# Tuning a helical minibinder against a cupin domain protein

The starting design is an 82-residue minibinder that lays two helices against a cupin domain-containing protein from Pseudomonadota, mostly along the loop at the target's C-terminal end.

Target sequence: MRAEVLLKTSASWDGKAYAAYPKGKPELTLLKITIPPHTNLPWHTHPMPNAAYVLSGSLTVEKKADGLQKPLRTGDTLPEMVGETHRGFTGDEAVELLVFYAGSPGMALSHPAD

Starting binder: QRESPATYLMRMMMAYTEVWKALRGDEELREEAYRLFVRYERRLLELGRRSGNEDDEREARRILREFKREAERLVRRARRRR

A model of the two together, with the target as the first chain:
């Protein structure tokens, strides 16, 4: 039997501390998302802690406020920002992700941003 | 090849983004748009929790169309308030 720590953090990838889990009853969502090559996702935020794991391919995440980028490839994890505007984009490779959201009933997983 | 209801969530997020932009400066209507999106997002996620099939994809398309129709009403209200 073997265990590996893939993610253990109290802060998002940009170094900002997470504030709290949502109030109310928990509602967990796990998505498997495939993003084609040459795709720019819209700018958005998340209202709850969430984390990604790259199953295959590559993705770059960009923080709008300062342009900071985080490239990801197969096997990487991403503790995503809460309340901060960001987007993901792909180059020549598609990406396949698992994304876990620690939400609550009545909350959207994402919210558009300007 | 069938598309899962979760794929339609990505399309709905793109549509919602356009509505959000069209409602710039109207916080009341942006709040209404958010509540609308939350309801439709939940419908798509519940549908996607089941295994996808032709009936599920047709339902996902209907959910997306309904969201777009309701969201357009909010945009028309914003235009009339100008």

Every structure and binding effect described here comes from computation, and none has been measured at the bench.

From the binder's first helix, Met13, Tyr16, Thr17 and Trp20 gather around target Pro112. Binder Trp20 also hydrogen-bonds to target Asp114, which forms salt bridges with binder Arg24 and Arg30. The second helix follows target Gly106, Ala108 and Leu109 and reaches Glu27 on a target strand. Each mutant is compared with the working design, meaning the best one so far, and every swap is in the binder.

## The salt bridges

The first mutant is Arg24Lys, in the loop between the two helices, where the arginine pairs with target Asp114. It scores level with the starting design, so arginine stays. Lysine keeps the positive charge but makes no lasting contact. This bridge may add little, perhaps because binder Arg30 and Trp20 already engage the same aspartate.

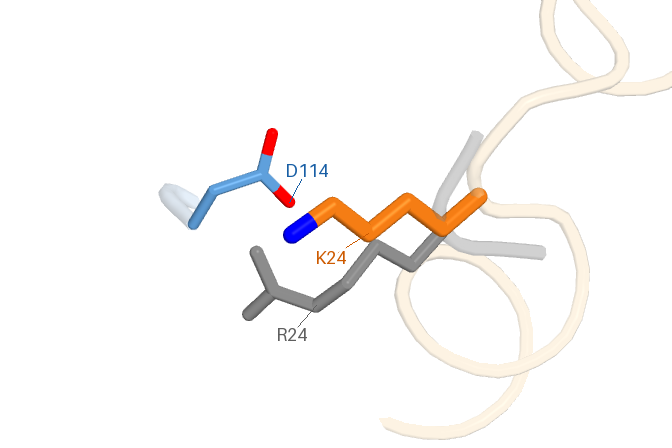
Arg24Lys beside target Asp114, with the old side chain in gray, the new one in orange and the target in blue. These views use one predicted model apiece and draw its polar contacts as dashes; the text goes by what most predictions agree on, which may be fewer bonds.

Arg42Trp replaces the second-helix arginine that bridges to target Glu27. This mutant is inferior by the score and is set aside. Tryptophan finds no steady partner, so the likely cost is a charge pair given up with no packing in return.

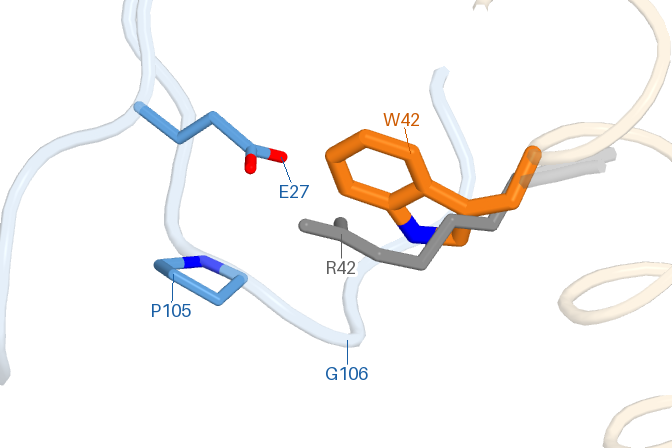
Arg42Trp with target Glu27, Pro105 and Gly106.

## The second helix along the target loop

Binder Glu41 rests against target Ala108 and Leu109 and hydrogen-bonds to the backbone of the latter. Reversing its charge with Glu41Arg is predicted to destabilize the complex severely. The mutant cannot be placed reliably on the target, so its contacts are unknown. A carboxylate can accept a hydrogen bond from a backbone NH while arginine's side chain cannot, which may explain the loss.

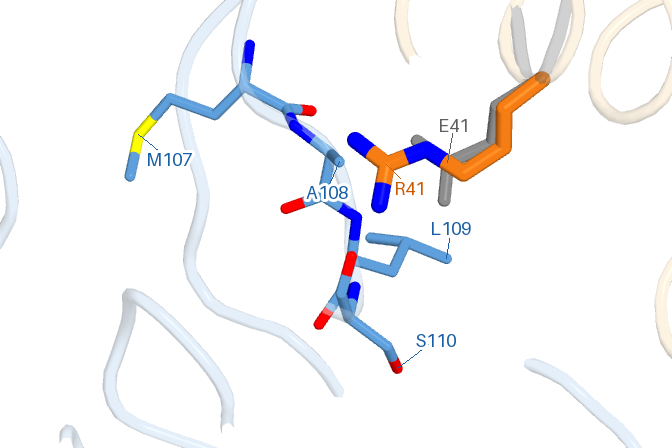
Glu41Arg laid onto the earlier design's pose, with target Met107 through Ser110.

One turn along, binder Leu45 packs against target Leu109. With Leu45Tyr, the mutant scores far below the working design. Tyrosine hydrogen-bonds to target Glu27, but the leucine contact is gone, and binder Glu41 loses its packing against target Ala108. The new polar bond seems a poor trade for that nonpolar fit.

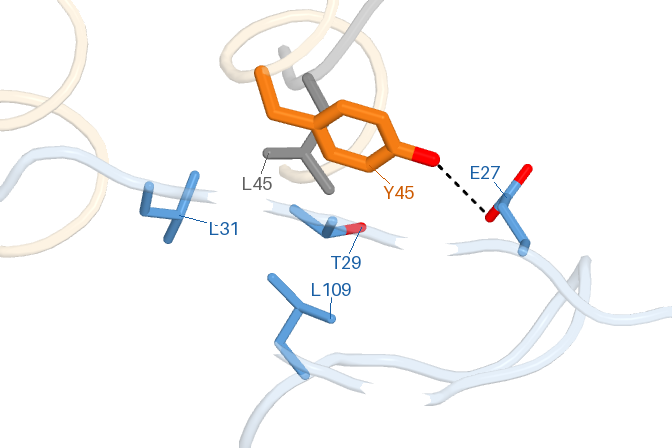
Leu45Tyr among target Glu27, Thr29, Leu31 and Leu109.

Leu45Pro changes the same partner of target Leu109. By the score, it is greatly inferior. Proline holds no contact with the target, and although binder Leu9 now meets target Leu31, binder Met13 comes away from target Ser110, His111 and Pro112. Proline lacks the backbone NH that a helix needs, so it probably distorts the helix and shifts the whole binder.

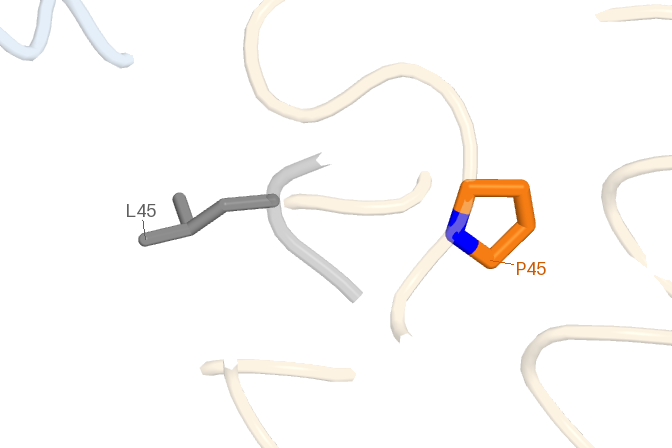
Leu45Pro, with the old binder laid onto the new pose.

Val38Ala shortens a second-helix side chain that sits on target Gly106 and Ala108. The score is essentially unchanged, and valine stays. Alanine only grazes those two residues, suggesting that the valine's packing contributes little.

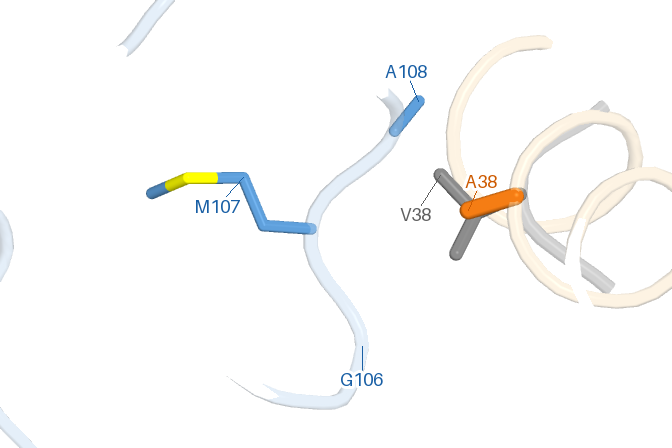
Val38Ala facing target Gly106, Met107 and Ala108.

Leu45Met puts a longer, unbranched side chain where leucine meets target Leu109. The swap is predicted to destabilize the complex. Methionine keeps that contact and adds target Leu31, so the contacts alone do not explain the drop. One possibility is that its flexible chain costs more to hold in place than leucine does.

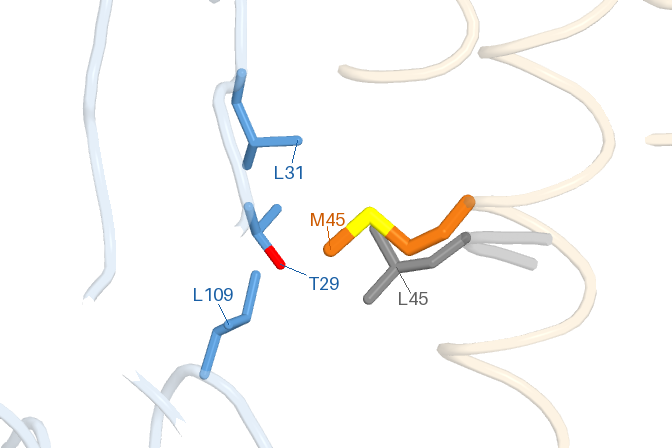
Leu45Met with target Thr29, Leu31 and Leu109.

Val38Thr keeps the branched shape lying over target Gly106 and Ala108 but exchanges a methyl for a hydroxyl. It scores neither above nor below the working design and is not kept. Threonine packs against target Gly106 alone, and the site appears to tolerate some polarity.

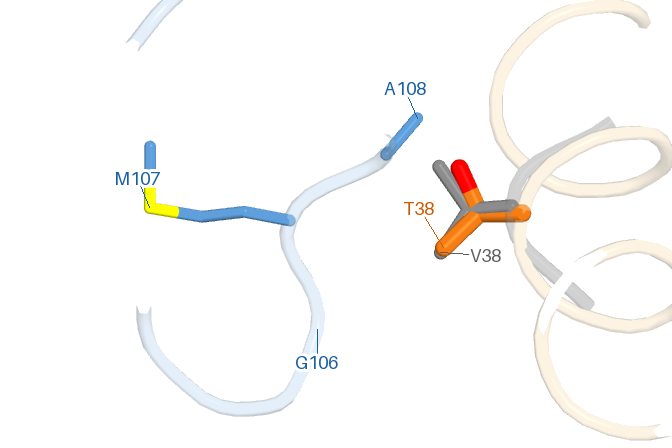
Val38Thr next to target Gly106, Met107 and Ala108.

## Around the rim of the interface

In the first helix, Met10Ile alters a residue that just brushes target Leu41. The predicted stability of the complex is about the same, so methionine remains. Isoleucine lightly touches target Ile33 and Leu41, probably too loosely to matter.

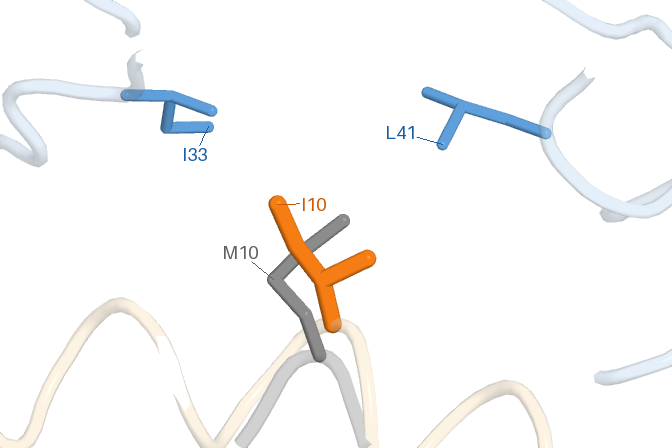
Met10Ile near target Ile33 and Leu41.

Val38Phe brings an aromatic ring to the valine's spot on target Gly106 and Ala108. The mutant scores on a par with the working design, which keeps its valine. Phenylalanine covers both residues plus target Met107, while binder Met10 gains target Ile33 and binder Thr17 gains target Pro42. The added contacts bring no clear benefit, a reminder that touching more of the target need not improve a design.

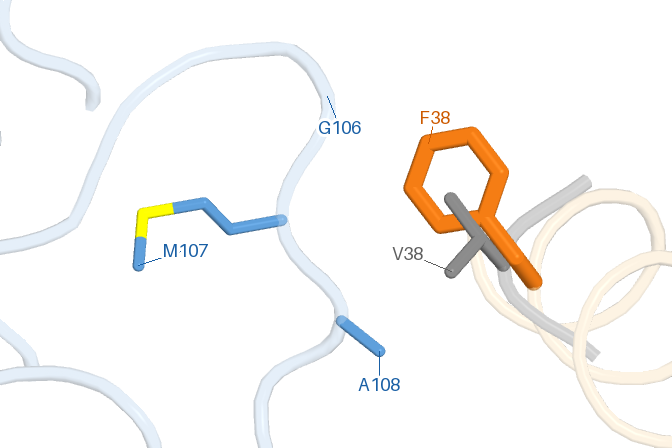
Val38Phe over target Gly106, Met107 and Ala108.

Arg24Val takes the charge off the loop residue that bridges to target Asp114. The score hardly moves, and the swap is not adopted. Valine has no stable contact with the target, which supports the idea that this particular bridge is dispensable.

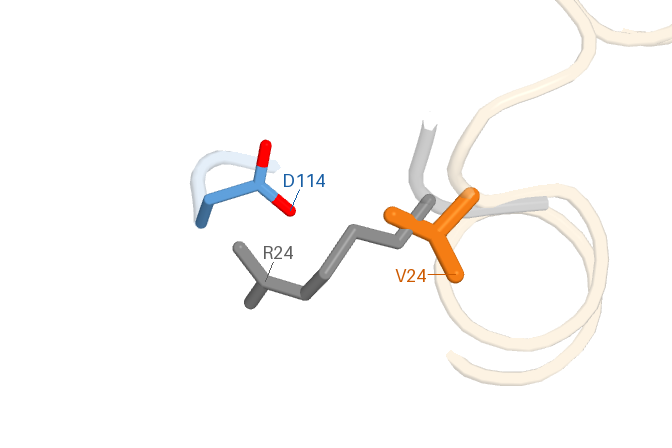
Arg24Val and target Asp114.

## The target's C-terminal tail

Binder Tyr34, in the second helix, packs against target Ala108 and His111 and hydrogen-bonds to the alanine's backbone. The Tyr34His mutant is superior by the score and becomes the working design. Histidine retains only the packing against target His111, so the contacts do not account for the gain. The smaller ring may let the helix settle more comfortably against the loop.

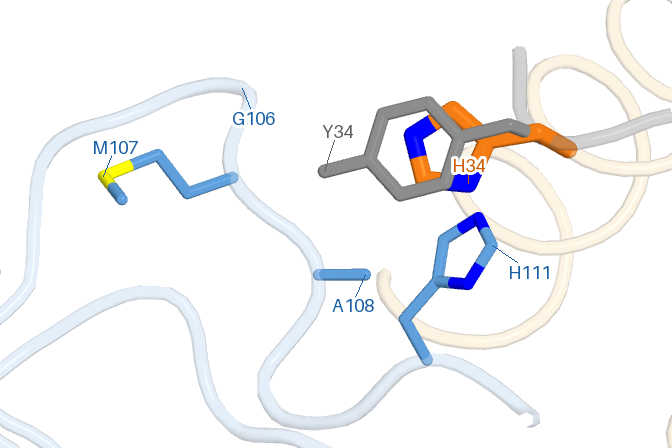
Tyr34His with target Gly106, Met107, Ala108 and His111.

With binder His34 in place, Arg24His again replaces the loop's salt bridge partner for target Asp114. It ties roughly with the working design, and arginine is retained. Histidine, mostly uncharged at neutral pH, only skims the aspartate. Like lysine and valine, it suggests that little depends on this side chain.

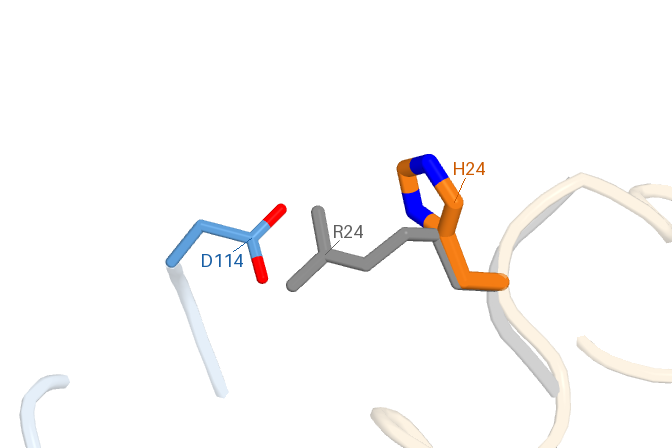
Arg24His alongside target Asp114.

Met13Phe changes a first-helix residue that, in the current working design, packs only against target Ser110. The swap is predicted to stabilize the complex and is carried forward with Tyr34His. Phenylalanine contacts target Pro42, His44, Ser110, His111 and Pro112, spanning the tail and a separate loop. A rigid aromatic face packs well against proline and histidine rings, and it probably fills this hollow better than methionine does.

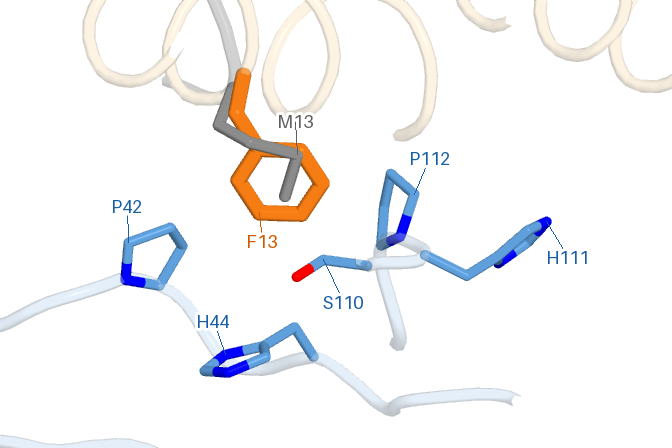
Met13Phe among target Pro42, His44, Ser110, His111 and Pro112.

## The binder's outer loops

Ser4Thr adds a methyl near the binder's N-terminus, where serine has no regular contact with the target. The mutant scores about the same as the working design, so serine stays. Threonine does not engage the target either, which likely explains the indifference.

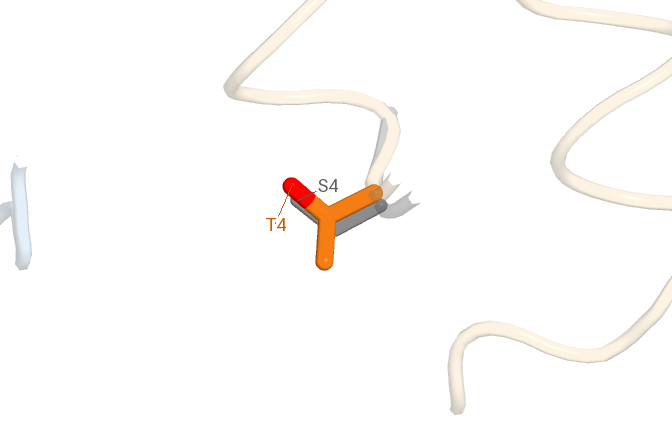
Ser4Thr in a binder loop.

Ser51Gly removes the side chain from another loop residue with no settled target partner, this one after the second helix. It is neither superior nor inferior by the score and is left out. Glycine also stays clear of the target, and any added backbone freedom seems unimportant.

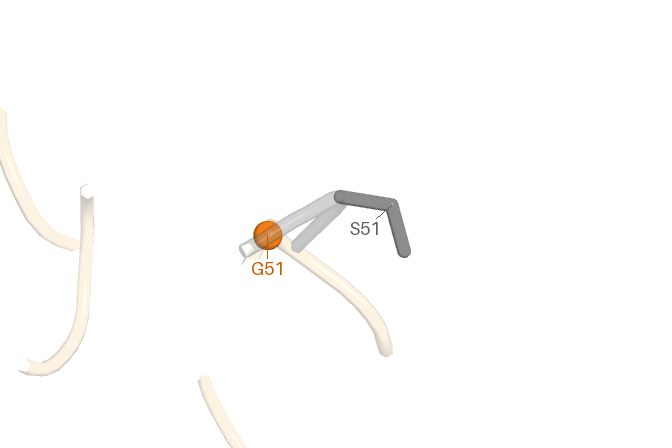
Ser51Gly at its loop position in the binder.

## The backbone of target Leu109

Glu41Trp replaces the glutamate that lies against target Ala108 and Leu109 and bonds to the leucine's backbone. It scores far below the working design, and glutamate stays. Tryptophan still packs against target Leu109 but loses the alanine contact and the hydrogen bond. Like arginine, it is bulkier than glutamate and has no comparable acceptor, so both mutants point to that bond and the fit around it as an anchor.

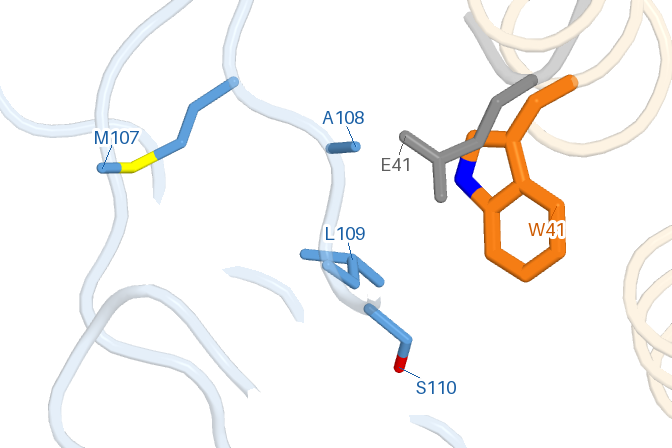
Glu41Trp with target Met107, Ala108, Leu109 and Ser110.

## The interface as a whole

The best design overall is Met13Phe/Tyr34His, which scores above the start and has a confidently predicted interface.

Final binder: QRESPATYLMRMFMAYTEVWKALRGDEELREEAHRLFVRYERRLLELGRRSGNEDDEREARRILREFKREAERLVRRARRRR

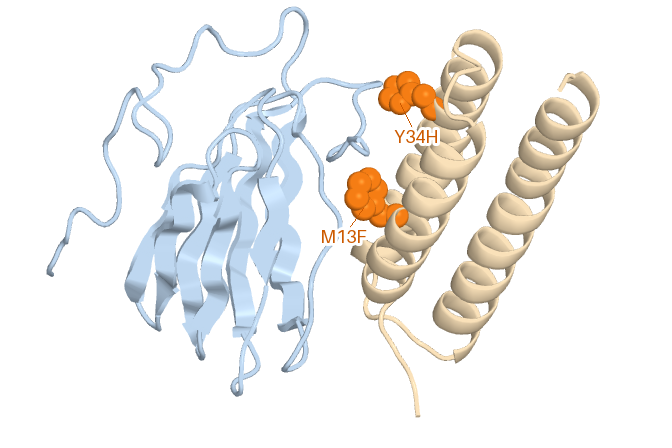
The final complex, with the target in pale blue, the binder in pale orange and the Met13Phe/Tyr34His side chains as orange spheres.

The predictions favor a binder that holds the target's C-terminal loop with both helices. On the first helix, they favor phenylalanine at position 13, reaching from target Pro42 and His44 to target Ser110 through Pro112. Binder Tyr16 and Trp20 also pack against target Pro112, while binder Trp20 and Arg30 engage target Asp114, though no swap tests these residues.

On the second helix, the predictions favor histidine over tyrosine at 34 beside target His111, glutamate at 41 to bond with the backbone of target Leu109, arginine at 42 opposite target Glu27, and leucine at 45 against target Leu109. Binder positions 4, 10, 24, 38 and 51 tolerate the swaps tried but gain nothing from them. The changes to avoid, by these predictions, are bulky side chains that cannot accept the hydrogen bond at 41, trading the charge at 42 for a large ring, and replacing the leucine at 45 with something longer, aromatic or helix-breaking.